# Reading a Helical Binder Against Ubiquitin-Related Modifier 1

## The surface being covered

The surface covered here is a shallow nonpolar patch with a charged edge. Target residues Ile88, Leu89 and Leu91 lie on one strand, and Leu114, Val116 and Ser117 on another. The tail beyond them, Thr118 to Gly121, runs alongside the loop Arg85-Pro86-Gly87. At the edge, acidic Asp96, Glu98 and Glu100 surround an exposed Leu99. The target is ubiquitin-related modifier 1 (Urm1) from leotiomyceta, a small protein with a ubiquitin-like fold.

Target sequence: MSLTIPITVDFSGGLEMLFSNKRRHSLSIPALFTEEKDGKGEGEGEGEEEDKGKPVTIAFLVDYLCKNFMKDPRSDLFVLDGHIRPGILVLINEADWELEGEETYEIQAGDNILFVSTLHGG

The binder is an 86-residue bundle of three helices. Helices 1 and 3 supply most of its contacts, and helix 2 adds a few near the target's tail.

Starting binder sequence: QEPKIALLLFEREREQIEKYSDDEDIREKFAKLFRRFLDIAERIGNSSDEEESKELYEELLEIFVQLRKIYVEFLKQLREKEKKNQ

Co-folded model of the target and the binder:
Amino acid sequence: MSLTIPITVDFSGGLEMLFSNKRRHSLSIPALFTEEKDGKGEGEGEGEEEDKGKPVTIAFLVDYLCKNFMKDPRSDLFVLDGHIRPGILVLINEADWELEGEETYEIQAGDNILFVSTLHGG
Amino acid sequence: QEPKIALLLFEREREQIEKYSDDEDIREKFAKLFRRFLDIAERIGNSSDEEESKELYEELLEIFVQLRKIYVEFLKQLREKEKKNQ
């Protein structure tokens, strides 16, 4: 049984250069992920952490793209301190991600995610 | 170097706000900040001083964030208006 979901990721405004000069990426990403915890041992993680992962979000996707598809070492043109840089526009199925929960949006099968650099692409 | 994509984005957003917003505060705030965005973008394009350009760019980013927040507020108002008209 596959634990992956199909999505499309598009880059524009110069970001495509970080990702092999390819604008559109058809990806199969994990449906679930497991967060690393701070080593807390007092009972809080006994059932949740061991049994299942969490649905993947935009935050997961951003890290995943940097680790698996970024061919250029200039990751600071895309992320800063683990977050999308200010000045990058993010659209989820043509809707502004601010309306959908930003980094916390849970990705759905068939989603199209567009990243556009609006300030640094020139 | 002018931020051409951001300029086109905010020009289009200004047009949408002017056309569809019933909120004068949103219209005035966006227009004022967009004029300031244009001014700073021009000053960056005219500057040969690295430190000045860095300071101007930081201000440009702050205004970018503010413009996006106003536009998102406008979209939320439209979404709420559509809910009430169902």
């Amino acid at each position: 049984m596959s634990l992956t979901i199909p999505i499309t990721v598009d880059f524009s405004g110069g970001l495509e250069m970080l990702f092999s000069n390819k604008r559109r990426h058809s990806l199969s990403i994990p449906a679930l992920f497991t967060e690393e915890k701070d080593g807390k041992g007092e009972g809080e993680g006994e059932g949740e952490e061991e049994d299942k992962g969490k649905p993947v979000t935009i935050a997961f996707l951003v890290d995943y793209l940097c680790k698996n598809f970024m061919k250029d070492p200039r990751s600071d043109l895309f992320v800063l301190d683990g977050h999308i840089r200010p000045g990058i526009l993010v659209l989820i199925n043509e809707a502004d991600w601010e309306l959908e929960g930003e980094e916390t949006y849970e990705i759905q099968a068939g989603d199209n995610i567009l990243f556009v650099s609006t300030l640094h692409g020139g | 170097q002018e931020p051409k994509i951001a300029l086109l984005l905010f020009e289009r957003e200004r047009e949408q706000i002017e056309k569809y917003s019933d909120d004068e505060d949103i219209r005035e705030k966006f227009a004022k900040l967009f004029r300031r965005f244009l001014d700073i973008a021009e000053r960056i394009g005219n500057s040969s001083d690295e430190e000045e350009s860095k300071e101007l760019y930081e201000e440009l980013l702050e205004i970018f964030v503010q413009l996006r927040k106003i536009y998102v507020e406008f979209l939320k108002q439209l979404r709420e208006k559509e809910k009430k008209n169902q």

All structures and binding effects described here are outputs of a structure prediction model, not laboratory measurements. Whether any of these designs really binds is unknown. Each variant is compared with the best design so far, and its mutations are kept only if it takes that place.

## Helix 1 and helix 3 across the strands

The I5N + A6S + L9V + V72A mutant should bind the target far less avidly than the best design so far, here the starting design. In that design, binder Ile5 packs against target Val116 and Thr118, Ala6 against Thr118, Leu9 against Leu89, and Val72 against Glu98. With the mutations, the model finds no reliable placement for the binder. Together they trim nonpolar bulk from both helices, a plausible cause, but no single mutation can be blamed. The starting design stays.

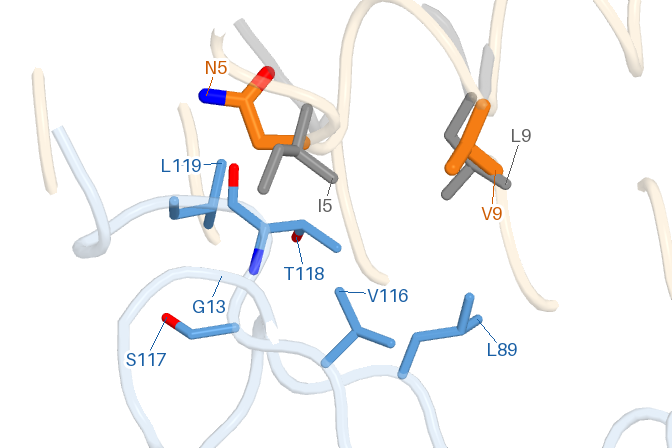
I5N and L9V laid onto the earlier design's pose, near target Gly13, Leu89, Val116, Ser117, Thr118 and Leu119; old side chains are gray, new ones orange and target residues blue. The close-ups each come from a single predicted structure, whose polar contacts are dashed; some don't hold up in repeat predictions, and the text doesn't count them.

The predicted interaction between the target and the E2F + E13F + L75Q variant suffers greatly. Glu2 and Glu13 on helix 1 have no steady contact beforehand. Phe2 then only grazes Thr118, while Phe13 packs on Leu89. On helix 3, Gln75 keeps Leu75's contact with Leu99. Elsewhere, Pro3 loses Leu119 and Ala6 loses its backbone hydrogen bond to Thr118. The new aromatic contacts may cost more than they bring, though the contacts don't fully explain the drop. The starting design remains the reference.

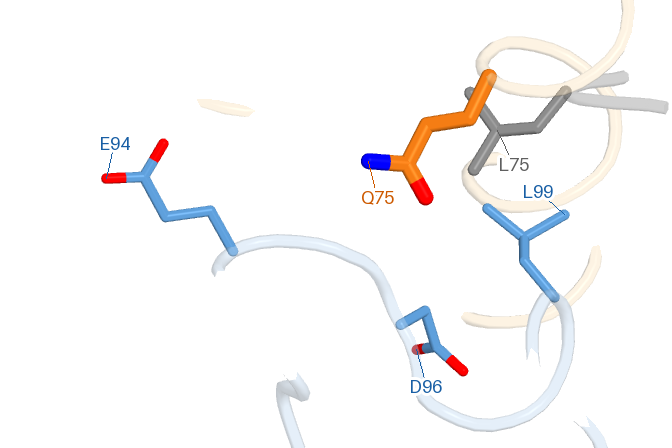
L75Q on helix 3, with target Glu94, Asp96 and Leu99.

L9I + L60A + V72I, applied to this binder, is predicted to yield a tighter binder of the target. Ile9 still packs on Leu89. Leu60, on helix 3, had only a light touch on Leu119, and Ala60 has no steady contact. Ile72 keeps Glu98 and adds Asp96, while the unchanged Phe64 gains Leu89. The extra bulk at position 72 may help cover the edge of the patch, but the three mutations are not separated. All three are carried forward.

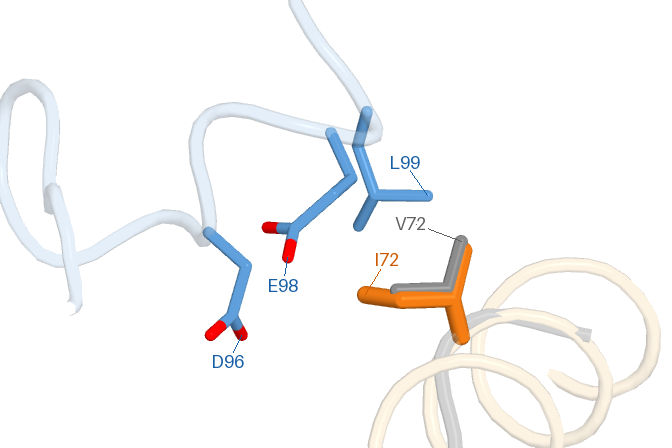
V72I on helix 3, with target Asp96, Glu98 and Leu99.

## Helix 3 beside the Pro86-Gly87 loop

Q1H + L61I + F64E is likely a large setback, on this prediction. Gln1, at the binder's start, barely reaches His120. Leu61 packs on Pro86 and Leu119, and Phe64 sits among Gly87, Leu89, Thr118 and Leu119. The model is no longer sure where the variant docks. A negative charge in place of an aromatic ring suits this largely nonpolar site poorly, so F64E is a reasonable suspect. None of the three is kept.

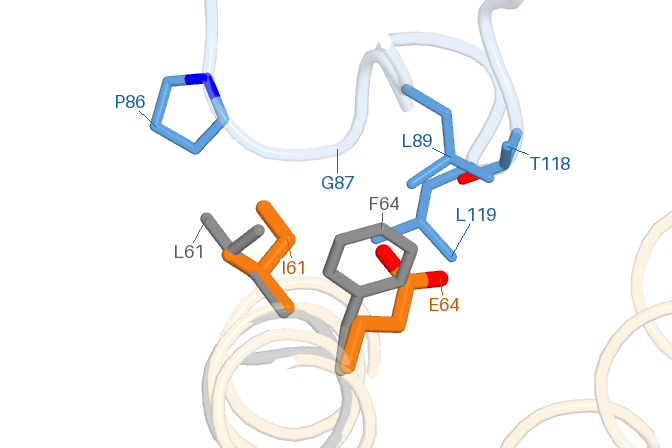
F64E and L61I laid onto the earlier design's pose, with target Pro86, Gly87, Leu89, Thr118 and Leu119.

Note on P3G + A60G + L61I + L75Q: predicted binding goes up. Gly3 gives up Pro3's contact with Leu119, and Gly60 touches that residue only lightly. Ile61 holds Pro86 and Leu119 just as Leu61 did, and Gln75 still packs on Leu99. The whole binder shifts: Ile9 gains Leu91 and Phe10 gains Leu89, while Ala6 loses its backbone hydrogen bond to Thr118. Better cover of the strand leucines may outweigh that loss, although the shift cannot be traced to one mutation. All four are carried forward.

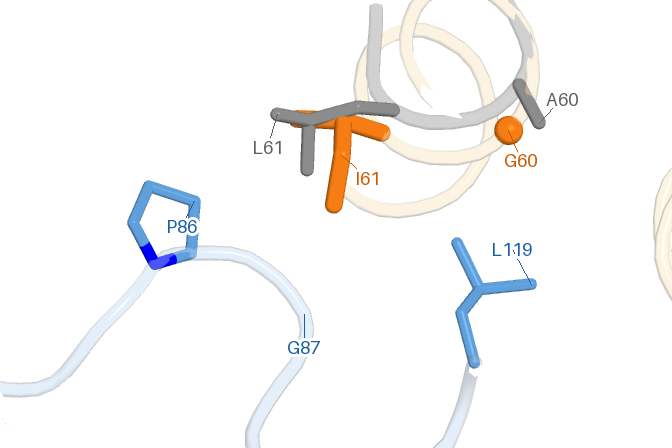
L61I and A60G on helix 3, with target Pro86, Gly87 and Leu119.

On this prediction, E13F + F64H + Y71F would make binding weaker. Glu13 sits near Asp96, a pairing of like charges; Phe13 removes it and packs on Leu89 and Leu91. His64 gains a hydrogen bond to Thr118 but loses Phe64's packing on Ile88. Tyr71 has no steady contact, and Phe71 only brushes Glu94. Histidine is smaller and more polar than phenylalanine, which may suit this site less well. The best design so far is unchanged.

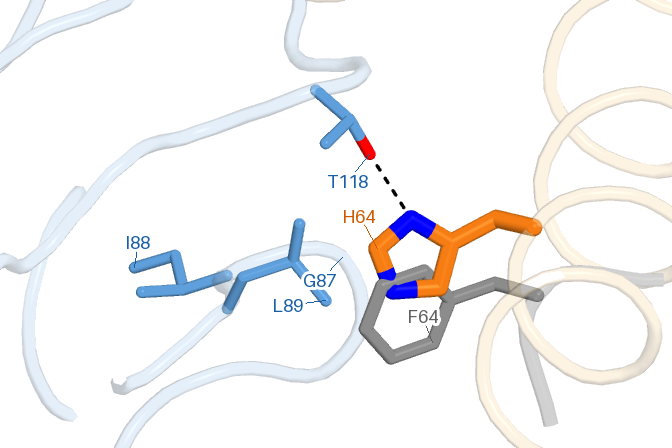
F64H on helix 3, with target Gly87, Ile88, Leu89 and Thr118.

The E2N + I61M + R79A mutant should bind the target far less avidly than the best design so far, according to the model. Glu2's faint touches on Ser12, Gly13 and Glu16 disappear. Met61 keeps Leu119 but exchanges Pro86 for Gly87. Ala79 loses both Arg79's packing on Leu99 and its salt bridge with Glu100. Several contacts weaken at once, yet they don't show which loss matters most. These mutations are dropped.

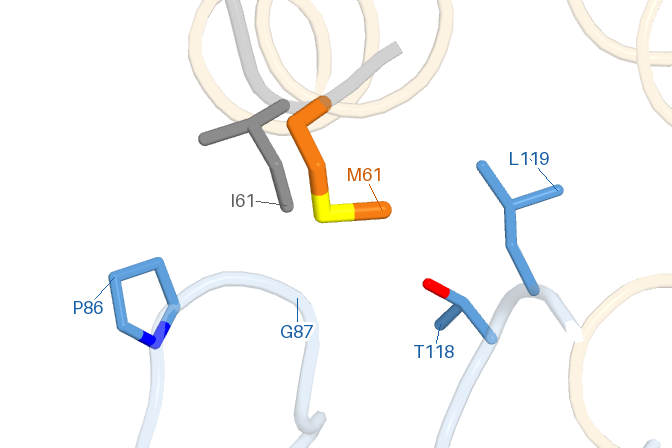
I61M on helix 3, with target Pro86, Gly87, Thr118 and Leu119.

## The acidic edge and the start of helix 1

The predicted interaction between the target and the E2I + F10Y + Q75E + R79N variant suffers badly. Phe10 packs on Leu89 and Thr118 from helix 1. At the far end of helix 3, Gln75 and Arg79 both cover Leu99, and Arg79 also pairs with Glu100. After the mutations, the binder has no dependable position. Q75E brings negative charge towards an already acidic edge, which may contribute. The best design so far stands.

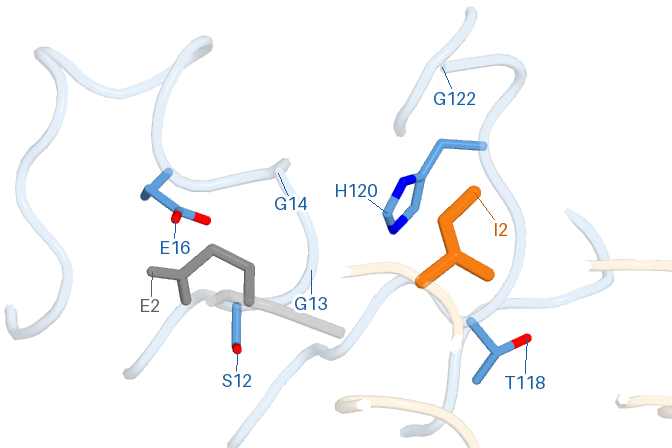
E2I laid onto the earlier design's pose, with target Ser12, Gly13, Gly14, Glu16, Thr118, His120 and Gly122.

E2K + R68G + Q75R + R79I, applied to this binder, is predicted to yield a much looser binder of the target. Arg68, midway along helix 3, packs on Leu89 and forms a salt bridge with Asp96. Glycine has no side chain to do either. Gln75 and Arg79 change in the same variant, and the model cannot place the result with confidence. Losing Arg68's charge beside Asp96 is a likely contributor, not a proven one. Nothing carries over.

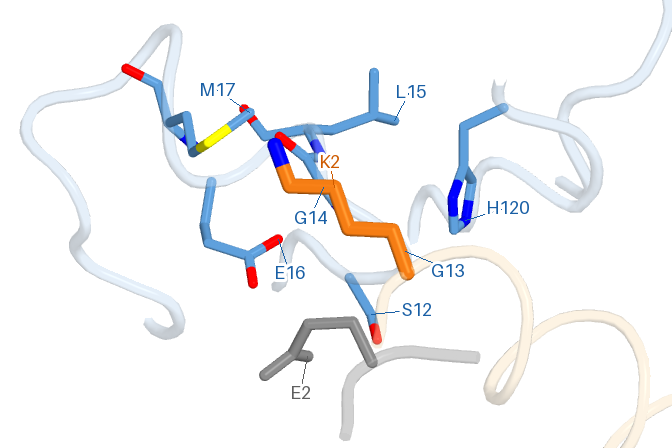
E2K laid onto the earlier design's pose, with target Ser12, Gly13, Gly14, Leu15, Glu16, Met17 and His120.

E2F + I5D + I61L is likely a wash, on this prediction. Phe2 packs on Thr118, while Phe10 loses its own contact there. Asp5 still packs on Ser12 and Val116, and adds a hydrogen bond to Ser12 and a salt bridge with target Arg23. Leu61 keeps Ile61's contacts with Pro86 and Leu119. The new charge pairing may offset the nonpolar character lost at position 5. With no gain predicted, the earlier residues are retained.

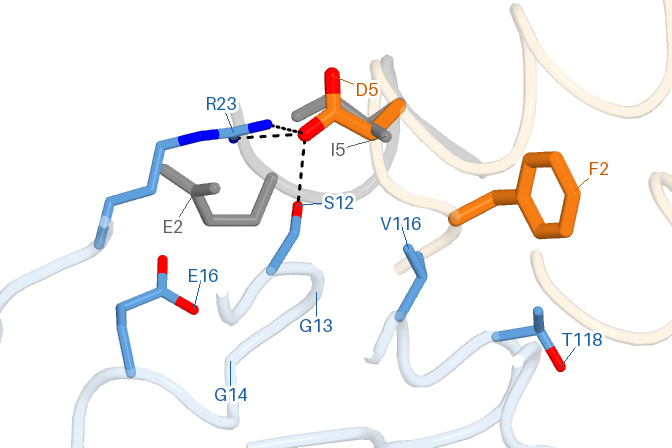
I5D and E2F on helix 1, with target Ser12, Gly13, Gly14, Glu16, Arg23, Val116 and Thr118.

## Around Val116 and Thr118

Note on I5L + A41P + I44M: predicted binding stays put. Leu5 keeps Val116 and trades Ser12 for Leu114. On helix 2, Pro41 touches Leu119 as lightly as Ala41 did, and Met44 has only slight contact with His120 and Gly121. The neighbouring Ile40 now packs on Leu119. Leucine and isoleucine are similar in size and polarity, which fits the level result. The best design so far is kept.

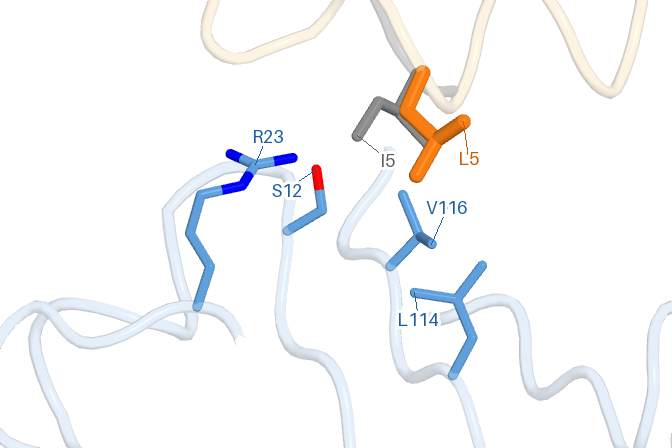
I5L on helix 1, with target Ser12, Arg23, Leu114 and Val116.

On this prediction, I5V + A6D + G45V + K76E would make binding much weaker. Val5 barely meets Ser12 and loses Val116. Asp6 replaces Ala6's packing on Thr118 with slight touches on Ser12, Gly13, Val116 and Ser117. Position 45 has no steady contact either way. Glu76 packs on Leu99, and Arg68 gains a salt bridge with Glu98. A charged side chain at position 6 may fit poorly beside Val116, but K76E also adds negative charge near the acidic edge. The mutations are set aside.

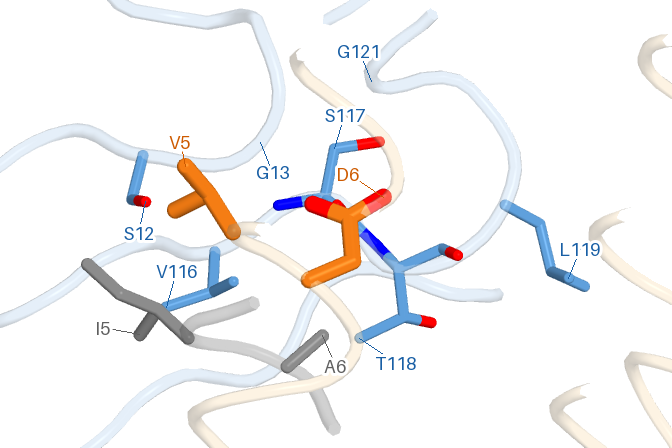
A6D and I5V on helix 1, with target Ser12, Gly13, Val116, Ser117, Thr118, Leu119 and Gly121.

The A6H + I9V + F64Y mutant should bind the target far less avidly than the best design so far, by the model's reckoning. His6 packs on both Val116 and Thr118, and Val9 keeps Leu89 and Leu91. Tyr64 forms a hydrogen bond to the backbone of Ile88 but no longer packs on Ile88 or Thr118. The added polarity at position 64 may not repay that lost packing. With three mutations together, this remains tentative, and none is adopted.

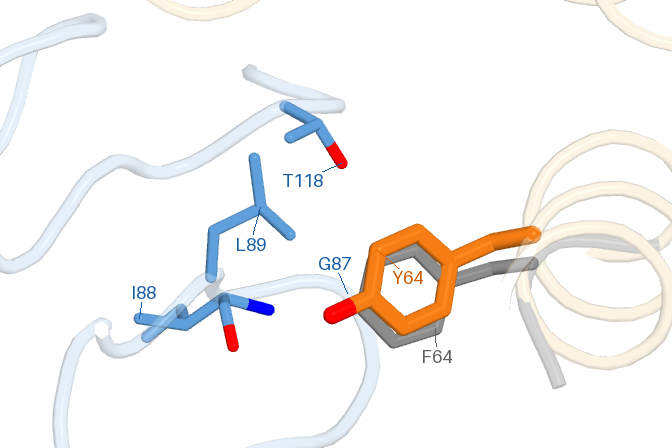
F64Y on helix 3, with target Gly87, Ile88, Leu89 and Thr118.

The predicted interaction between the target and the E2K + I5V + F64W + R79Q variant is unaffected overall. Lys2 packs on Gly121 and Gly122, and Val5 keeps Ser12 and Val116. Trp64 holds Gly87, Ile88 and Leu89, adds Pro86, and makes a hydrogen bond to Thr118. Gln79 loses contact with Leu99 and Glu100, while Arg12 gains a salt bridge with Glu94. A large aromatic side chain at position 64 may help balance the loss at position 79. The best design so far keeps its place.

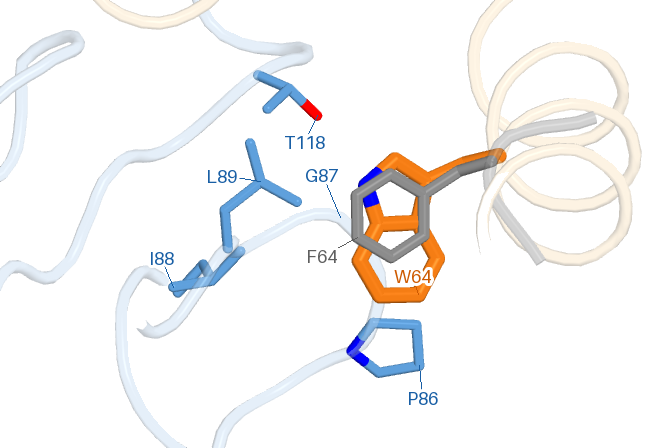
F64W on helix 3, with target Pro86, Gly87, Ile88, Leu89 and Thr118.

## Aromatic anchors and their neighbours

E2R + F10V + A41S + I72G, applied to this binder, is predicted to yield a much looser binder of the target. Phe10 covers Leu89 and Thr118, and Ile72 covers Asp96, Glu98 and Leu99. Ala41 only grazes Leu119. The model gives no trustworthy arrangement for the variant. F10V and I72G both remove nonpolar bulk from contact positions, a plausible cause that they share. The variant is not taken further.

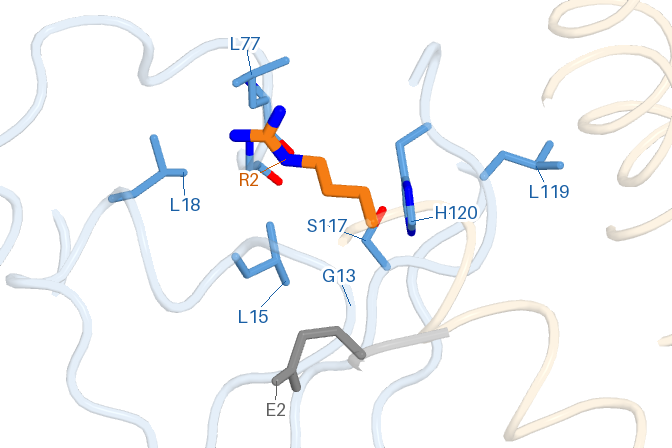
E2R laid onto the earlier design's pose, with target Gly13, Leu15, Leu18, Leu77, Phe78, Ser117, Leu119 and His120.

E2Y + I5D + F64H is likely a setback, on this prediction. Tyr2 packs on Gly14 and Gly122. Asp5 keeps Ser12 and Val116 and adds a hydrogen bond to Ser12, but no salt bridge with Arg23 appears. His64 again has a hydrogen bond to Thr118 and no packing on Ile88. A smaller, more polar ring at position 64 may explain part of the decline. The best design so far holds.

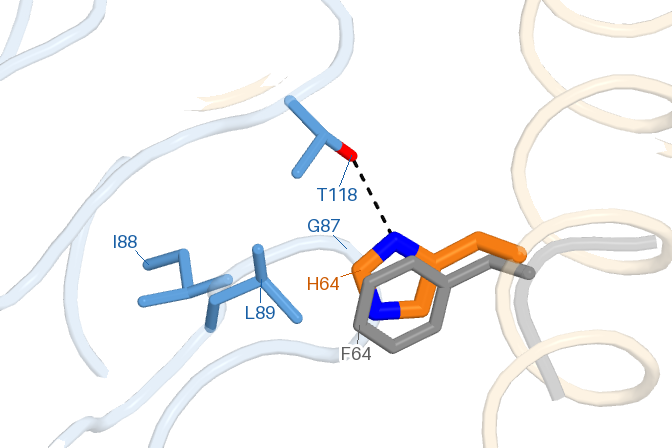
F64H on helix 3, in the variant that also carries E2Y and I5D, with target Gly87, Ile88, Leu89 and Thr118.

Note on F10M + F37Y + Y57D: predicted binding goes down sharply. Met10 has no steady contact where Phe10 packed on Leu89 and Thr118. On helix 2, Tyr37 keeps Thr118 but loses Leu119. On helix 3, Asp57 loses Tyr57's hydrogen bond to Arg85 and its firm packing on Leu119. Three aromatic contacts weaken together, which probably loosens the hold on the tail, though their shares are unknown. All three residues revert.

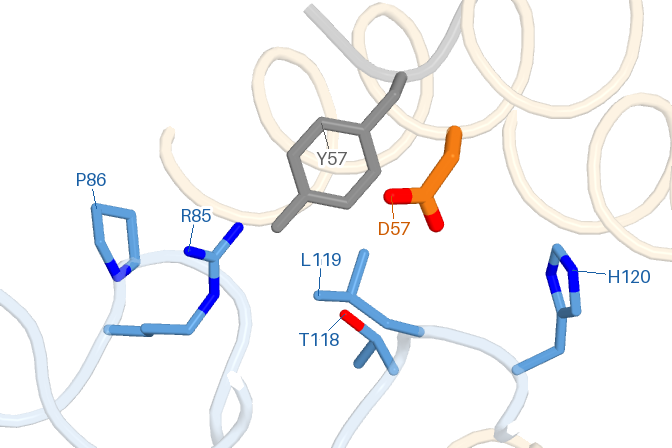
Y57D on helix 3, with target Arg85, Pro86, Thr118, Leu119 and His120.

On this prediction, E2K + F10N + F37V + R79P would make binding much weaker. Phe10 and Phe37 both pack on Thr118, and Phe37 also reaches Leu119. Their replacements are smaller, and asparagine is polar as well. Proline at position 79 cannot form Arg79's salt bridge with Glu100. The binder's position becomes uncertain, perhaps largely from the loss of two aromatic side chains. The best design so far is untouched.

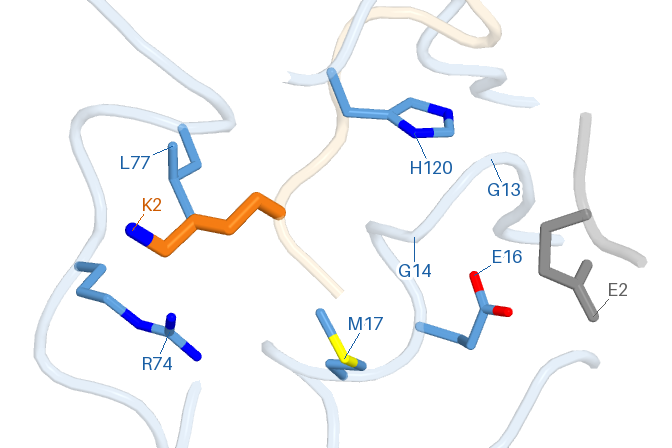
E2K laid onto the earlier design's pose, with target Gly13, Gly14, Glu16, Met17, Arg74, Leu77 and His120.

The E2D + A6L + K76E + R79Y mutant should bind the target far less avidly than the best design so far, the model suggests. Ala6 packs on Thr118, Lys76 lightly touches Leu99, and Arg79 pairs with Glu100. No firm docking emerges once they change. K76E and R79Y together replace two positive charges near the acidic edge, a likely handicap, while A6L adds bulk at a close contact. Their effects cannot be separated, and none is retained.

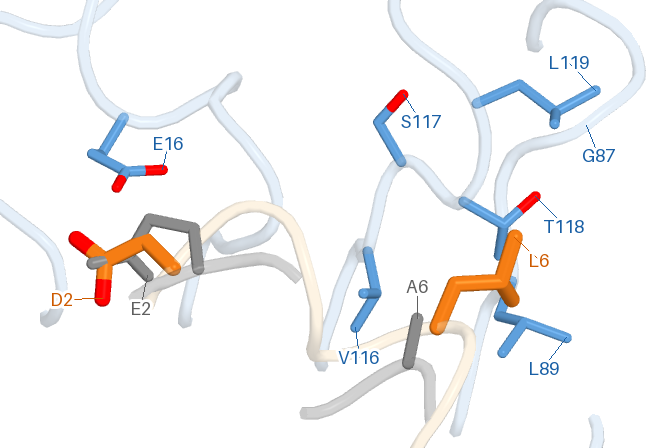
E2D and A6L laid onto the earlier design's pose, with target Glu16, Gly87, Leu89, Val116, Ser117, Thr118 and Leu119.

## The resulting interface

The overall best is the variant with P3G + A60G + L61I + L75Q added to L9I + L60A + V72I. Position 60 therefore goes from leucine through alanine to glycine. Binding is predicted to be far stronger than for the starting design.

Final binder sequence: QEGKIALLIFEREREQIEKYSDDEDIREKFAKLFRRFLDIAERIGNSSDEEESKELYEEGIEIFVQLRKIYIEFQKQLREKEKKNQ

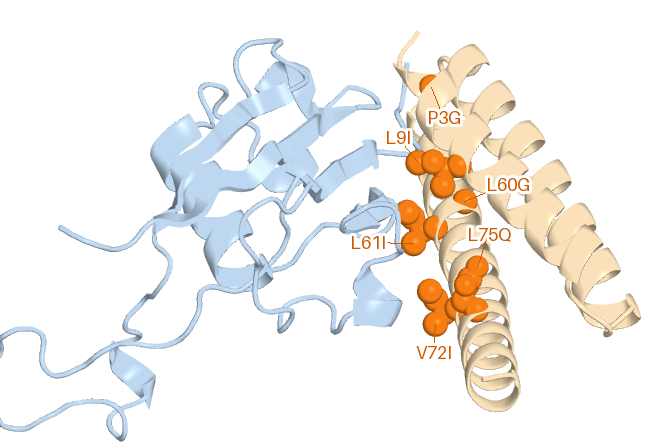
The whole final complex, with the target pale blue, the binder pale orange, and side chains that differ from the start shown as orange spheres.

## What this target wants from a binder

The predictions favor a nonpolar core with positive charge at its acidic edge. Phe64 is central, covering Gly87, Ile88, Leu89 and Thr118. Tryptophan there appears in a variant predicted to bind equally well, while glutamate, histidine and tyrosine appear only in weaker ones. Phe10 and Phe37 also look worth keeping, since every variant that replaces Phe10, with or without Phe37, is predicted to lose much of its binding. Tyr57 adds contacts with Arg85 and Leu119, but its one replacement, aspartate, comes alongside other changes.

Ile9 and Ile72 belong to the favored design, and alanine or glycine at position 72 appears only in much weaker variants. Position 61 accepts isoleucine or leucine. Position 5 is more forgiving: leucine, valine and even aspartate each occur in a variant predicted to hold level, though valine and aspartate also occur in losing ones. Ala6 is best left small and uncharged, as far as these grouped mutations can show.

At the acidic edge, Arg68 is a sensible residue to keep opposite Asp96, and added negative charge at positions 75 or 76 is best avoided. Gln75 is compatible with the best design. Arg79 pairs with Glu100, yet glutamine there can be tolerated in the right company. Position 2 takes phenylalanine or lysine without predicted loss in some variants, so it seems a poor place to look for large gains. Extra contacts are no guarantee either: Phe13 packs on the strand leucines, yet both variants carrying it are predicted to bind less well.